The target is a cytochrome c from a Pseudomonadota bacterium, with this sequence: MRAIASKLLCTGLVAGIAGCAGETPPAPAPFEPVADVKQVMQAITIPASDAVWGVATKEPASDEEWLAIKNNALALAESGNLLLMNGRTIAGRAVGEEEEWRGYAKELIRTAVLAAEAAEARDLERILDAGDEIYNVCESCHQKYMPQPQPPEGTAEQAQ

The starting design is a 72-residue helical minibinder: MDEEELAKRFGKADFKVRKAYLAVLKLLMLKRKGNGEKREKVREILEEVIEELDPEDEDRKFIEELLEELDE

Predicted starting complex, target first:
């Protein structure tokens, strides 16, 4: 006797599939930026990197302080994802499509993740080394994308 | 070496200059933990930053003093 009476019967050979073929939207722009590049730098990237580099001025003394550093390193990494969003421009130049711009953003993410991992491990020397790698990425990107032969007010440099 | 002054200058410095202060701050912190830091690497960073600054720059003068103190 097959207890297949529960047969589910898959009577679901009905309409279920038709709905999926309906209006498949084009997926050209899943997200729209709220902040431009300078605002991302000022609102997120600078405060987060300052917190990570600040370890060199004061060693974290508690789990809470290490967690705060880790959270800032994660915010720094996510700011790199924000730089990769569609439609990124600097002075009308569509930098978001450039391989070099995207390369720097990805390096920011990679190095910020190293800092987050170092903070998770409470490893002072590792987070200081990660801070150096982060600095080098910021410097390289600024040299390419912030053409300031004389950085006067340092607005872009403070943006890092 | 005045660590309080270093930390203050690091917080205010233009990005290029911050590299010098960060390098010295890291050296001092690691020495306190018993980790020998590569003083020569720090010297190279300070010299590089000095070369990029105007001779009258106030940070340059301070960094030149740090460079002299590095040999103590």
């Amino acid at each position: 006797m097959r207890a297949i009476a529960s047969k589910l019967l898959c009577t679901g050979l009905v309409a279920g599939i038709a709905g999926c073929a309906g209006e498949t939207p084009p997926a050209p722009a899943p997200f729209e930026p709220v902040a431009d590049v300078k605002q991302v730098m000022q609102a997120i990237t600078i405060p987060a990197s300052d917190a990570v580099w600040g370890v060199a001025t004061k060693e974290p003394a508690s789990d809470e302080e290490w967690l705060a550093i880790k959270n800032n390193a994660l915010a720094l990494a996510e700011s790199g994802n924000l730089l990769l969003m569609n439609g990124r421009t600097i002075a009308g130049r569509a930098v978001g499509e450039e391989e070099e711009w995207r390369g720097y953003a990805k390096e920011l993410i990679r190095t910020a993740v190293l800092a987050a991992e170092a903070a998770e491990a409470r490893d002072l020397e590792r987070i200081l080394d990660a801070g150096d790698e982060i600095y080098n990425v910021c410097e390289s990107c600024h040299q390419k994308y912030m053409p300031q032969p004389q950085p006067p007010e340092g607005t872009a440099e403070q943006a890092q | 070496m005045d660590e309080e002054e270093l930390a203050k200058r690091f917080g205010k410095a233009d990005f290029k200059v911050r590299k010098a202060y960060l390098a010295v701050l890291k050296l001092l912190m690691l020495k306190r933990k018993g980790n020998g830091e590569k003083r020569e690497k720090v010297r190279e960073i300070l010299e590089e930053v000095i070369e990029e600054l105007d001779p009258e720059d106030e940070d340059r003068k301070f960094i030149e003093e740090l460079l002299e103190e590095l040999d103590e």

The site spans two helical stretches of the target. One carries Asp50, Trp53, Gly54, Ala56 and Thr57. The other runs from Leu124 to His142 and mixes nonpolar surface (Leu124, Leu128, Tyr135, Cys138) with acidic side chains (Glu125, Asp129, Asp132, Glu139). The binder lays its second helix across this surface, with support from its first.

All structures and binding effects described here are computed rather than measured. Each mutant is built from, and compared with, the best design so far, called the incumbent. Every swap is in the binder.

## Mutant 1

Phe15 to Tyr and Arg18 to Lys both alter helix 2. Phe15 lies against target residues including Trp53, Tyr135, Cys138 and Glu139, while Arg18 forms a salt bridge with target Asp50. The pair is predicted to weaken binding. Lys18 keeps the bridge and reaches target Trp53, whereas Tyr15 leaves Trp53 and meets His142. The added hydroxyl may fit poorly, though either swap could be responsible.

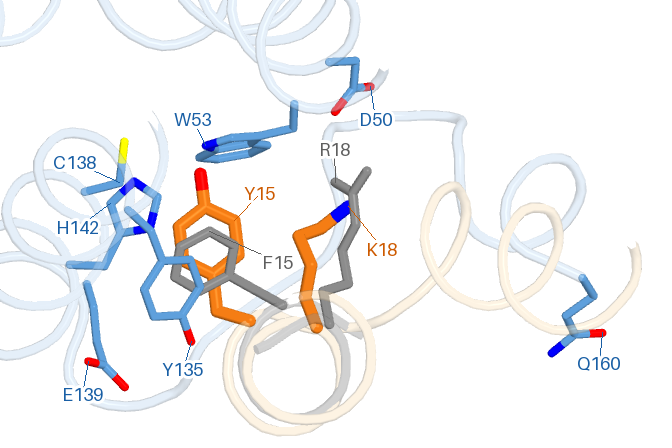
Phe15 to Tyr and Arg18 to Lys near target Asp50, Trp53 and Tyr135, with old side chains gray, new ones orange and target residues blue. The close-ups each come from a single predicted structure, whose polar contacts are dashed; the description keeps to bonds found in a majority of the models.

## Mutant 2

Arg18 to Lys, at the bridge to target Asp50, now accompanies Lys16 to Leu, at a helix 2 position that grazes target Tyr135. This combination is predicted to be advantageous and becomes the incumbent. Leu16 remains peripheral, Lys18 again adds contact with target Trp53, and binder Phe15 and Leu25 gain target His142 and Thr57, respectively. Since Lys18 appears in both mutants, Tyr15 is the likelier liability in the first.

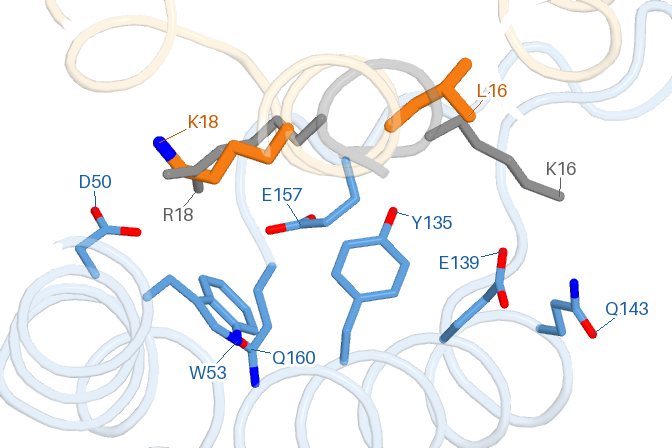
Arg18 to Lys and Lys16 to Leu, with target Asp50, Trp53 and Tyr135.

## Mutant 3

Leu25 to Phe and Lys33 to Tyr put two rings on helix 2. Leu25 rests on target Ala56 and Thr57; Lys33 pairs with target Glu59 and touches Leu124. Together they are expected to hurt. Phe25 keeps the same partners, and Tyr33 has no lasting ones. Crowding at 25 or the loss at 33 could explain the result.

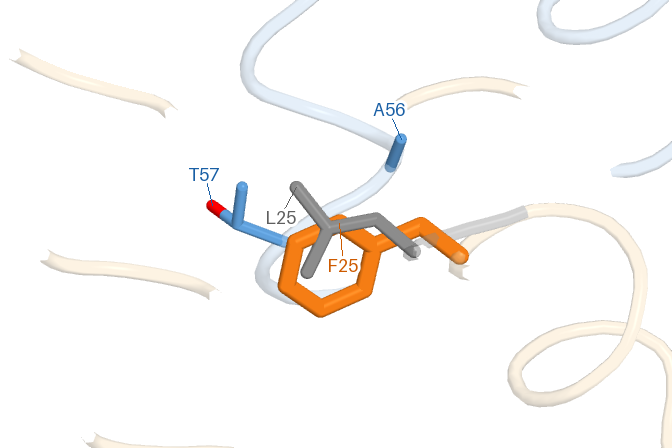
Leu25 to Phe beside target Ala56 and Thr57.

## Mutant 4

Lys33 to Gln removes the charge facing target Glu59 and Leu124. The swap is predicted to be neutral, so the incumbent stands. Gln33 lets go of the target, while binder Arg32 bridges to target Glu125. Either the original bridge matters little or the new one compensates.

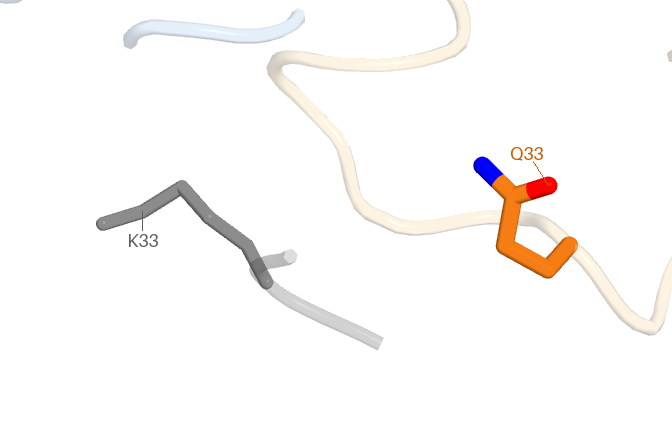
Lys33 to Gln, with the old binder overlaid on the new pose and no target residue close enough to draw.

## Mutant 5

Lys33 to His places a ring at the same contact with target Glu59 and Leu124. It is predicted to be tolerated, without gain, and is not kept. His33 hydrogen-bonds to Glu59 and still touches Leu124. This position apparently needs no full positive charge.

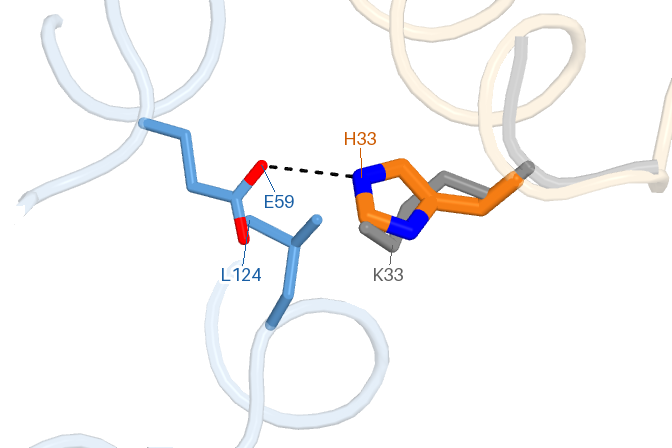
Lys33 to His with target Glu59 and Leu124.

## Mutant 6

Lys26 to Leu changes a helix 2 residue that lies on target Leu128 and forms salt bridges with Asp129 and Asp132. The swap is predicted to be severely damaging. No reliable bound arrangement emerges, so new contacts cannot be assigned. Leucine probably deprives the two carboxylates of a polar partner.

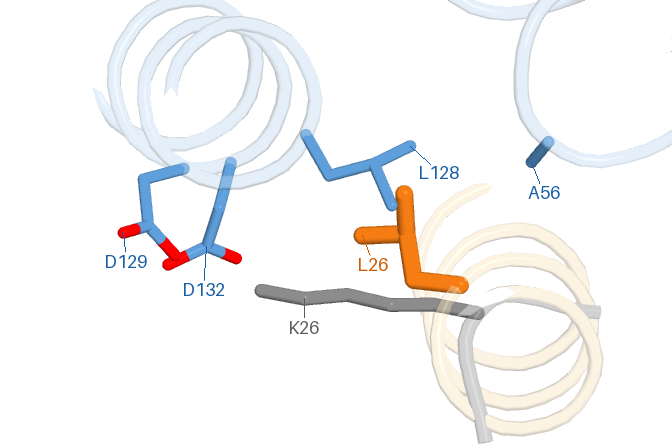
Lys26 to Leu near target Leu128, Asp129 and Asp132.

## Mutant 7

Phe15 to Trp enlarges the ring lying among target Trp53, Tyr135 and His142, while Lys26 to Leu again removes the bridges to target Asp129 and Asp132. Binding is predicted to weaken greatly. The binder shifts, with Trp15 hydrogen-bonding to target Glu139 and His142, and Leu26 pressed against Asp132. Leu26 alone could account for the loss, so tryptophan's own effect is unknown.

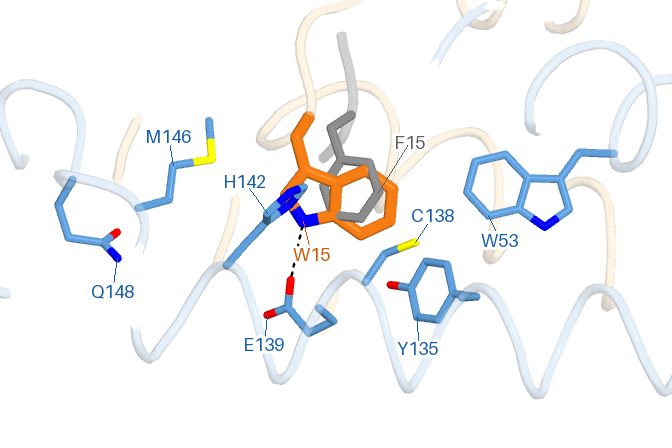
Phe15 to Trp among target Trp53, Tyr135, Glu139 and His142.

## Mutant 8

Met29 to Val shortens a helix 2 side chain that stretches across target Val55, Ala56, Lys58, Glu59 and Leu124. This is predicted to strengthen binding, and the mutant becomes the incumbent. Val29 sits against target Ala56, Leu124 and Leu128. A compact group may suit this nonpolar patch better than flexible methionine, despite touching less of the target.

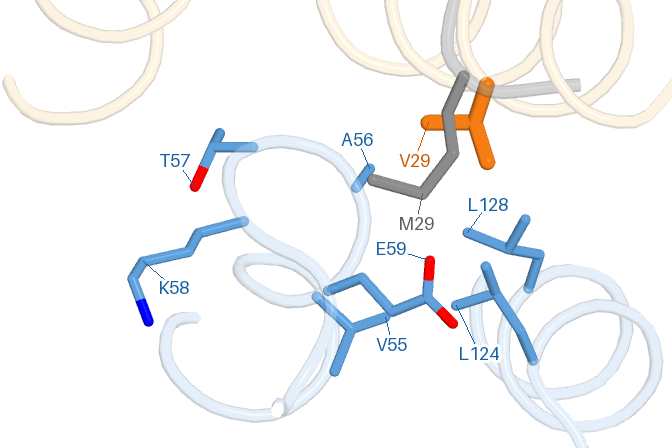
Met29 to Val with target Ala56, Leu124 and Leu128.

## Mutant 9

Leu22 to Asn and Leu25 to Gly replace the helix 2 leucines covering target Trp53 and the Ala56–Thr57 patch, respectively. The pair is predicted to be strongly deleterious. The binder moves, Asn22 hydrogen-bonds to the backbone of target Leu128, and Gly25 makes only glancing contact. Lost nonpolar burial is a likely cause, and glycine may also loosen the helix.

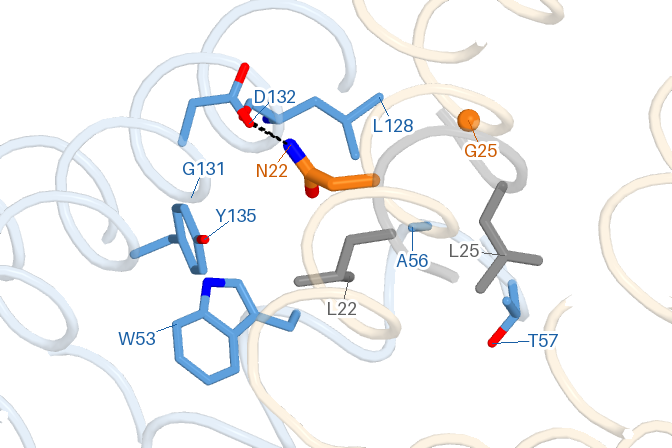
Leu22 to Asn and Leu25 to Gly near target Trp53, Ala56, Thr57 and Leu128.

## Mutant 10

Gly11 to Phe adds a side chain in helix 1, where there is no steady target contact. Lys26 to His alters the partner of target Leu128, Asp129 and Asp132. The combination is predicted to be beneficial and takes over as the incumbent.

Phe11 covers target Asp50, Gly54 and Thr57, plausibly using the room above the glycine. His26 keeps Leu128 and hydrogen-bonds to Asp132, which also gains a salt bridge from binder Lys38, although binder Lys33 loses its bridge to target Glu59. Unlike leucine, histidine preserves a polar partner for Asp132. Neither swap can be credited alone.

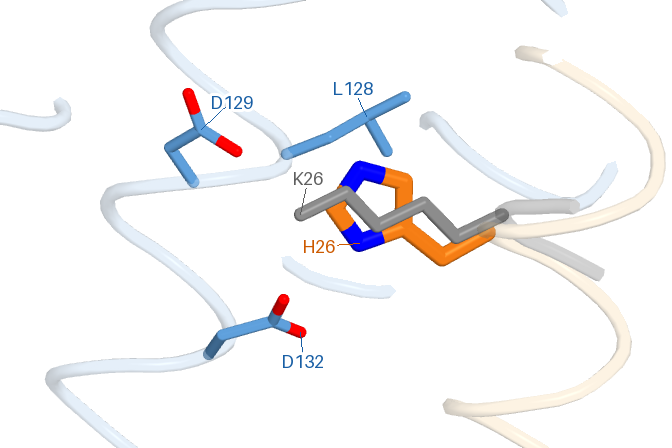
Lys26 to His with target Leu128, Asp129 and Asp132.

## Mutant 11

Val29 to Ile adds a carbon against target Ala56, Leu124 and Leu128. Lys38 to Tyr, in helix 3, replaces the residue now bridging target Asp129 and Asp132. These swaps are expected to hurt badly. Ile29 keeps the same neighbors, while Tyr38 offers only a hydrogen bond to Asp132. Lost charge pairing is a plausible cause, though crowding at 29 is possible too.

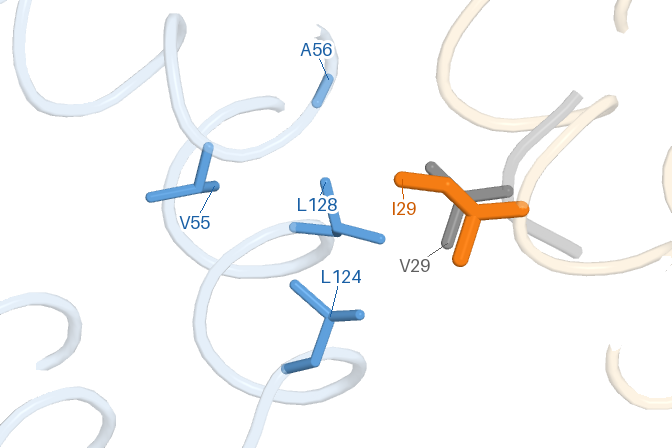
Val29 to Ile among target Val55, Ala56, Leu124 and Leu128.

## Mutant 12

Lys12 to Met changes a helix 1 residue with no stable target partner, and Lys33 to Gln one that now just brushes target Leu124 and Glu125. The mutant is predicted to weaken binding. Met12 stays clear of the target and Gln33 skims Leu124, so the contacts do not explain the decline.

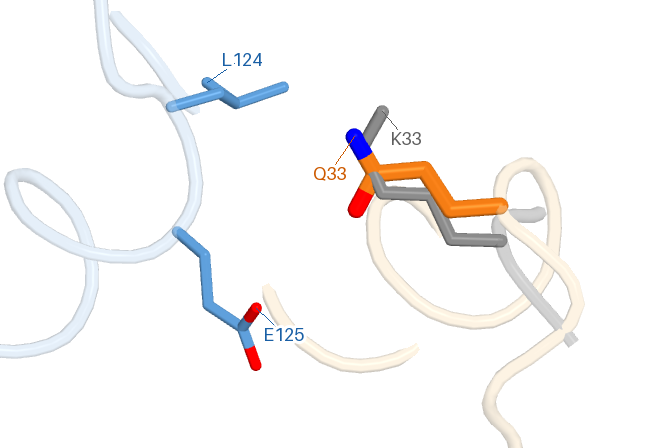
Lys33 to Gln near target Leu124 and Glu125.

## Mutant 13

Leu25 to Gly removes the side chain on target Ala56 and Thr57, while Phe62 to Arg changes helix 4, outside the interface. The result is predicted to be highly damaging. Arg62 finds no target partner, and the binder shifts, losing helix 1 contacts with target Asp50, Trp53 and Thr57. A gap at 25, disturbed packing within the binder at 62, or both may be responsible.

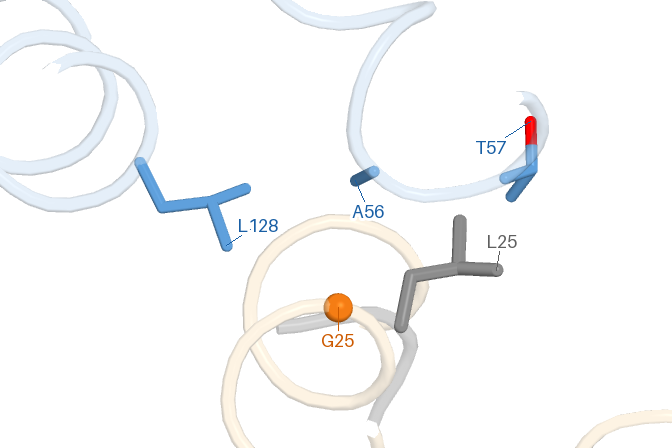
Leu25 to Gly near target Ala56, Thr57 and Leu128.

## Mutant 14

Lys12 to Met is now made alone, at a position with no regular target contact. It is predicted to be neutral and is not carried forward. Met12 likewise stays off the target. The decline in mutant 12 may therefore reflect Gln33 in this newer background, or the loss of both lysines.

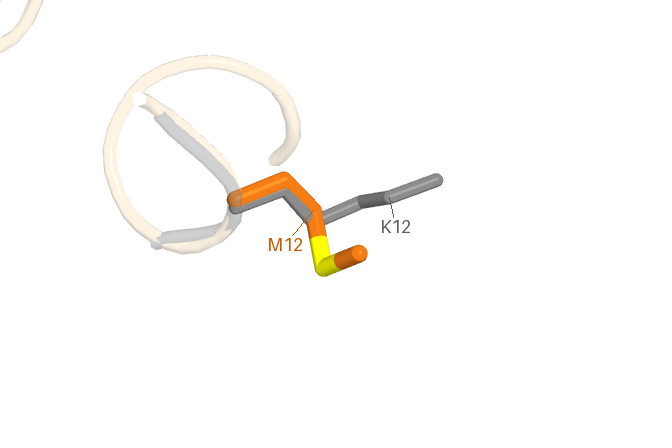
Lys12 to Met, with no target residue close enough to draw.

## Mutant 15

Lys8 to Leu, in helix 1, is paired with Phe62 to Arg; neither original residue holds the target. Binding is predicted to weaken sharply. The new residues also stay away, but contacts rearrange elsewhere: binder Leu25 loses target Thr57, and Val29 loses target Leu128. An indirect effect on the binder's fold is plausible, though neither swap is isolated.

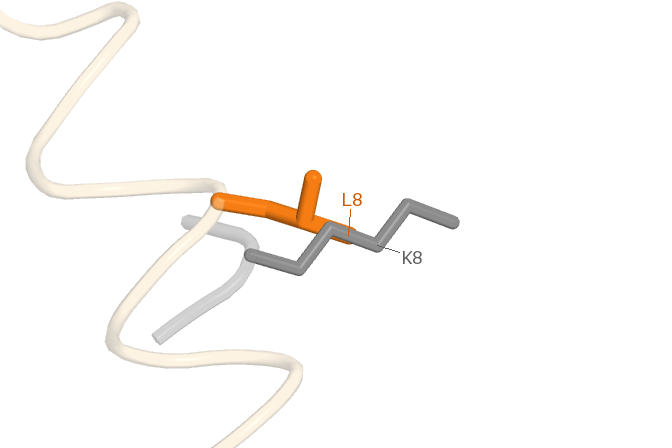
Lys8 to Leu, with no target residue near enough to appear.

## Mutant 16

Leu25 to Val trims the side chain spanning target Ala56 and Thr57. Small as it is, the swap is predicted to be strongly deleterious. Val25 touches only Ala56. Leucine's reach seems important, which agrees with both Gly25 mutants, and valine is also less favorable in a helix.

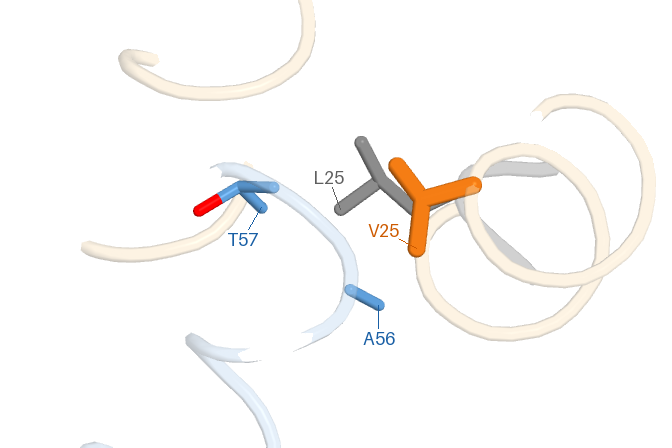
Leu25 to Val beside target Ala56 and Thr57.

## Mutant 17

Phe11 to Val shrinks the group covering target Asp50, Gly54 and Thr57, and Lys18 to Arg restores the original partner of Asp50. The pair is expected to hurt substantially. Val11 loses steady contact, whereas Arg18 keeps the salt bridge and touches target Trp53. The missing ring is the likelier cause, although both swaps may contribute.

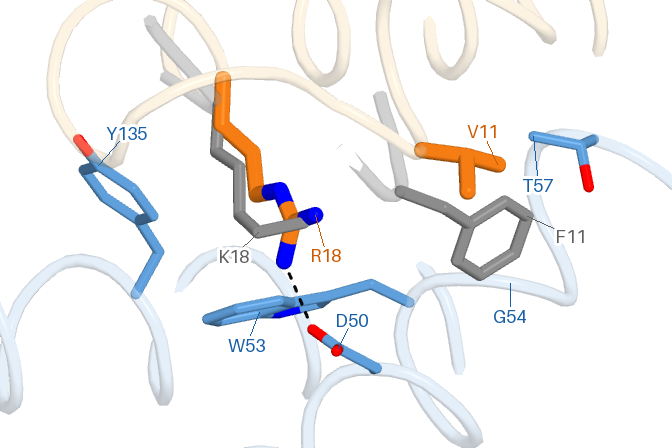
Phe11 to Val and Lys18 to Arg with target Asp50, Trp53, Gly54 and Thr57.

## Mutant 18

Lys8 to Leu, away from the target, accompanies Leu22 to Asn, at the contact with target Trp53. This mutant is predicted to be severely damaging. Its placement on the target is too uncertain to interpret. Losing leucine against the tryptophan ring may be the cause, but Leu8 cannot be excluded.

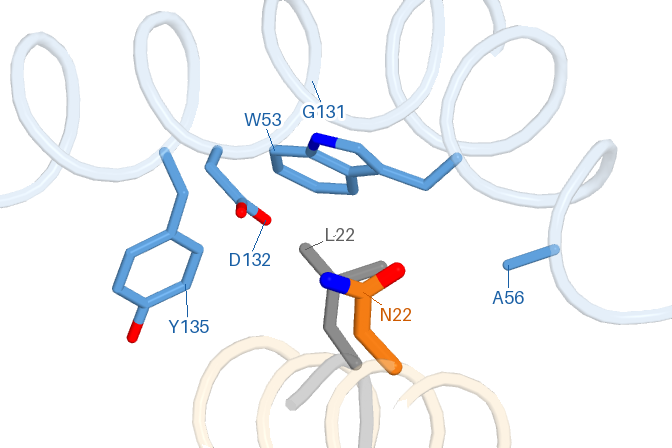
Leu22 to Asn near target Trp53 and Tyr135, with the mutant overlaid on the earlier design's pose.

## Mutant 19

Leu22 to Asn is made alone, replacing the leucine on target Trp53. It is predicted to weaken binding drastically, again without a dependable pose. This swap suffices for a large loss, probably because a polar amide is a poor substitute for hydrocarbon against the ring.

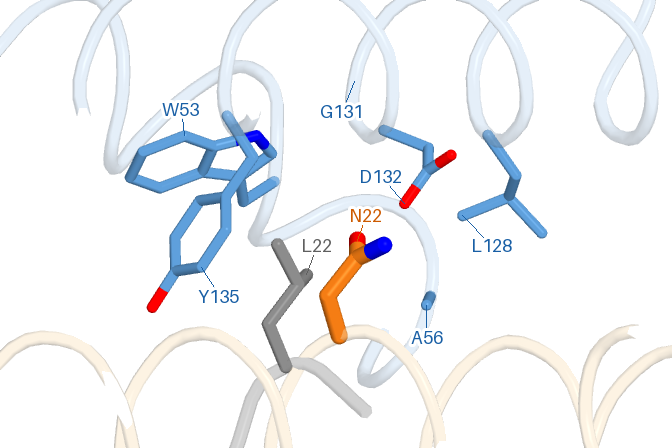
Leu22 to Asn with target Trp53, Leu128 and Tyr135.

## The final design

The best design overall is mutant 10: MDEEELAKRFFKADFLVKKAYLAVLHLLVLKRKGNGEKREKVREILEEVIEELDPEDEDRKFIEELLEELDE

It carries Gly11 to Phe, Lys16 to Leu, Arg18 to Lys, Lys26 to His and Met29 to Val. It is predicted to bind far better than the starting design, and its interface is modelled with confidence.

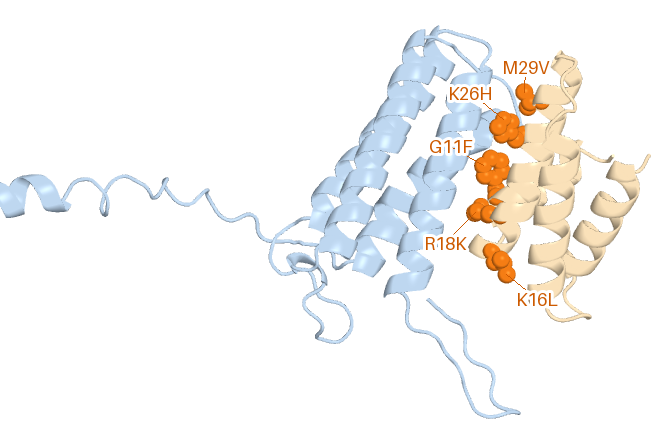
The final complex, with the target pale blue, the binder pale orange and side chains that differ from the start as orange spheres.

The predictions favor a well-fitted nonpolar strip on the binder: Leu22 on target Trp53, Leu25 across target Ala56 and Thr57, and compact Val29 against target Ala56, Leu124 and Leu128. With less direct evidence, they favor phenylalanine at binder position 11, over target Gly54, and at 15, beside target Tyr135.

Around this strip, the favored design answers the target's acids with basic or hydrogen-bonding side chains. Binder Lys18 meets Asp50, Lys19 meets Glu139, His26 meets Asp132, and Lys38 meets Asp129 and Asp132. Binder positions 12 and 33 appear more permissive when changed singly.

The clearest things to avoid, by these predictions, are a polar residue at binder position 22, a shorter side chain at 25 and a purely nonpolar one at 26. Replacing Lys38 or putting a charge in place of Phe62 also looks risky, although those swaps appear only alongside others.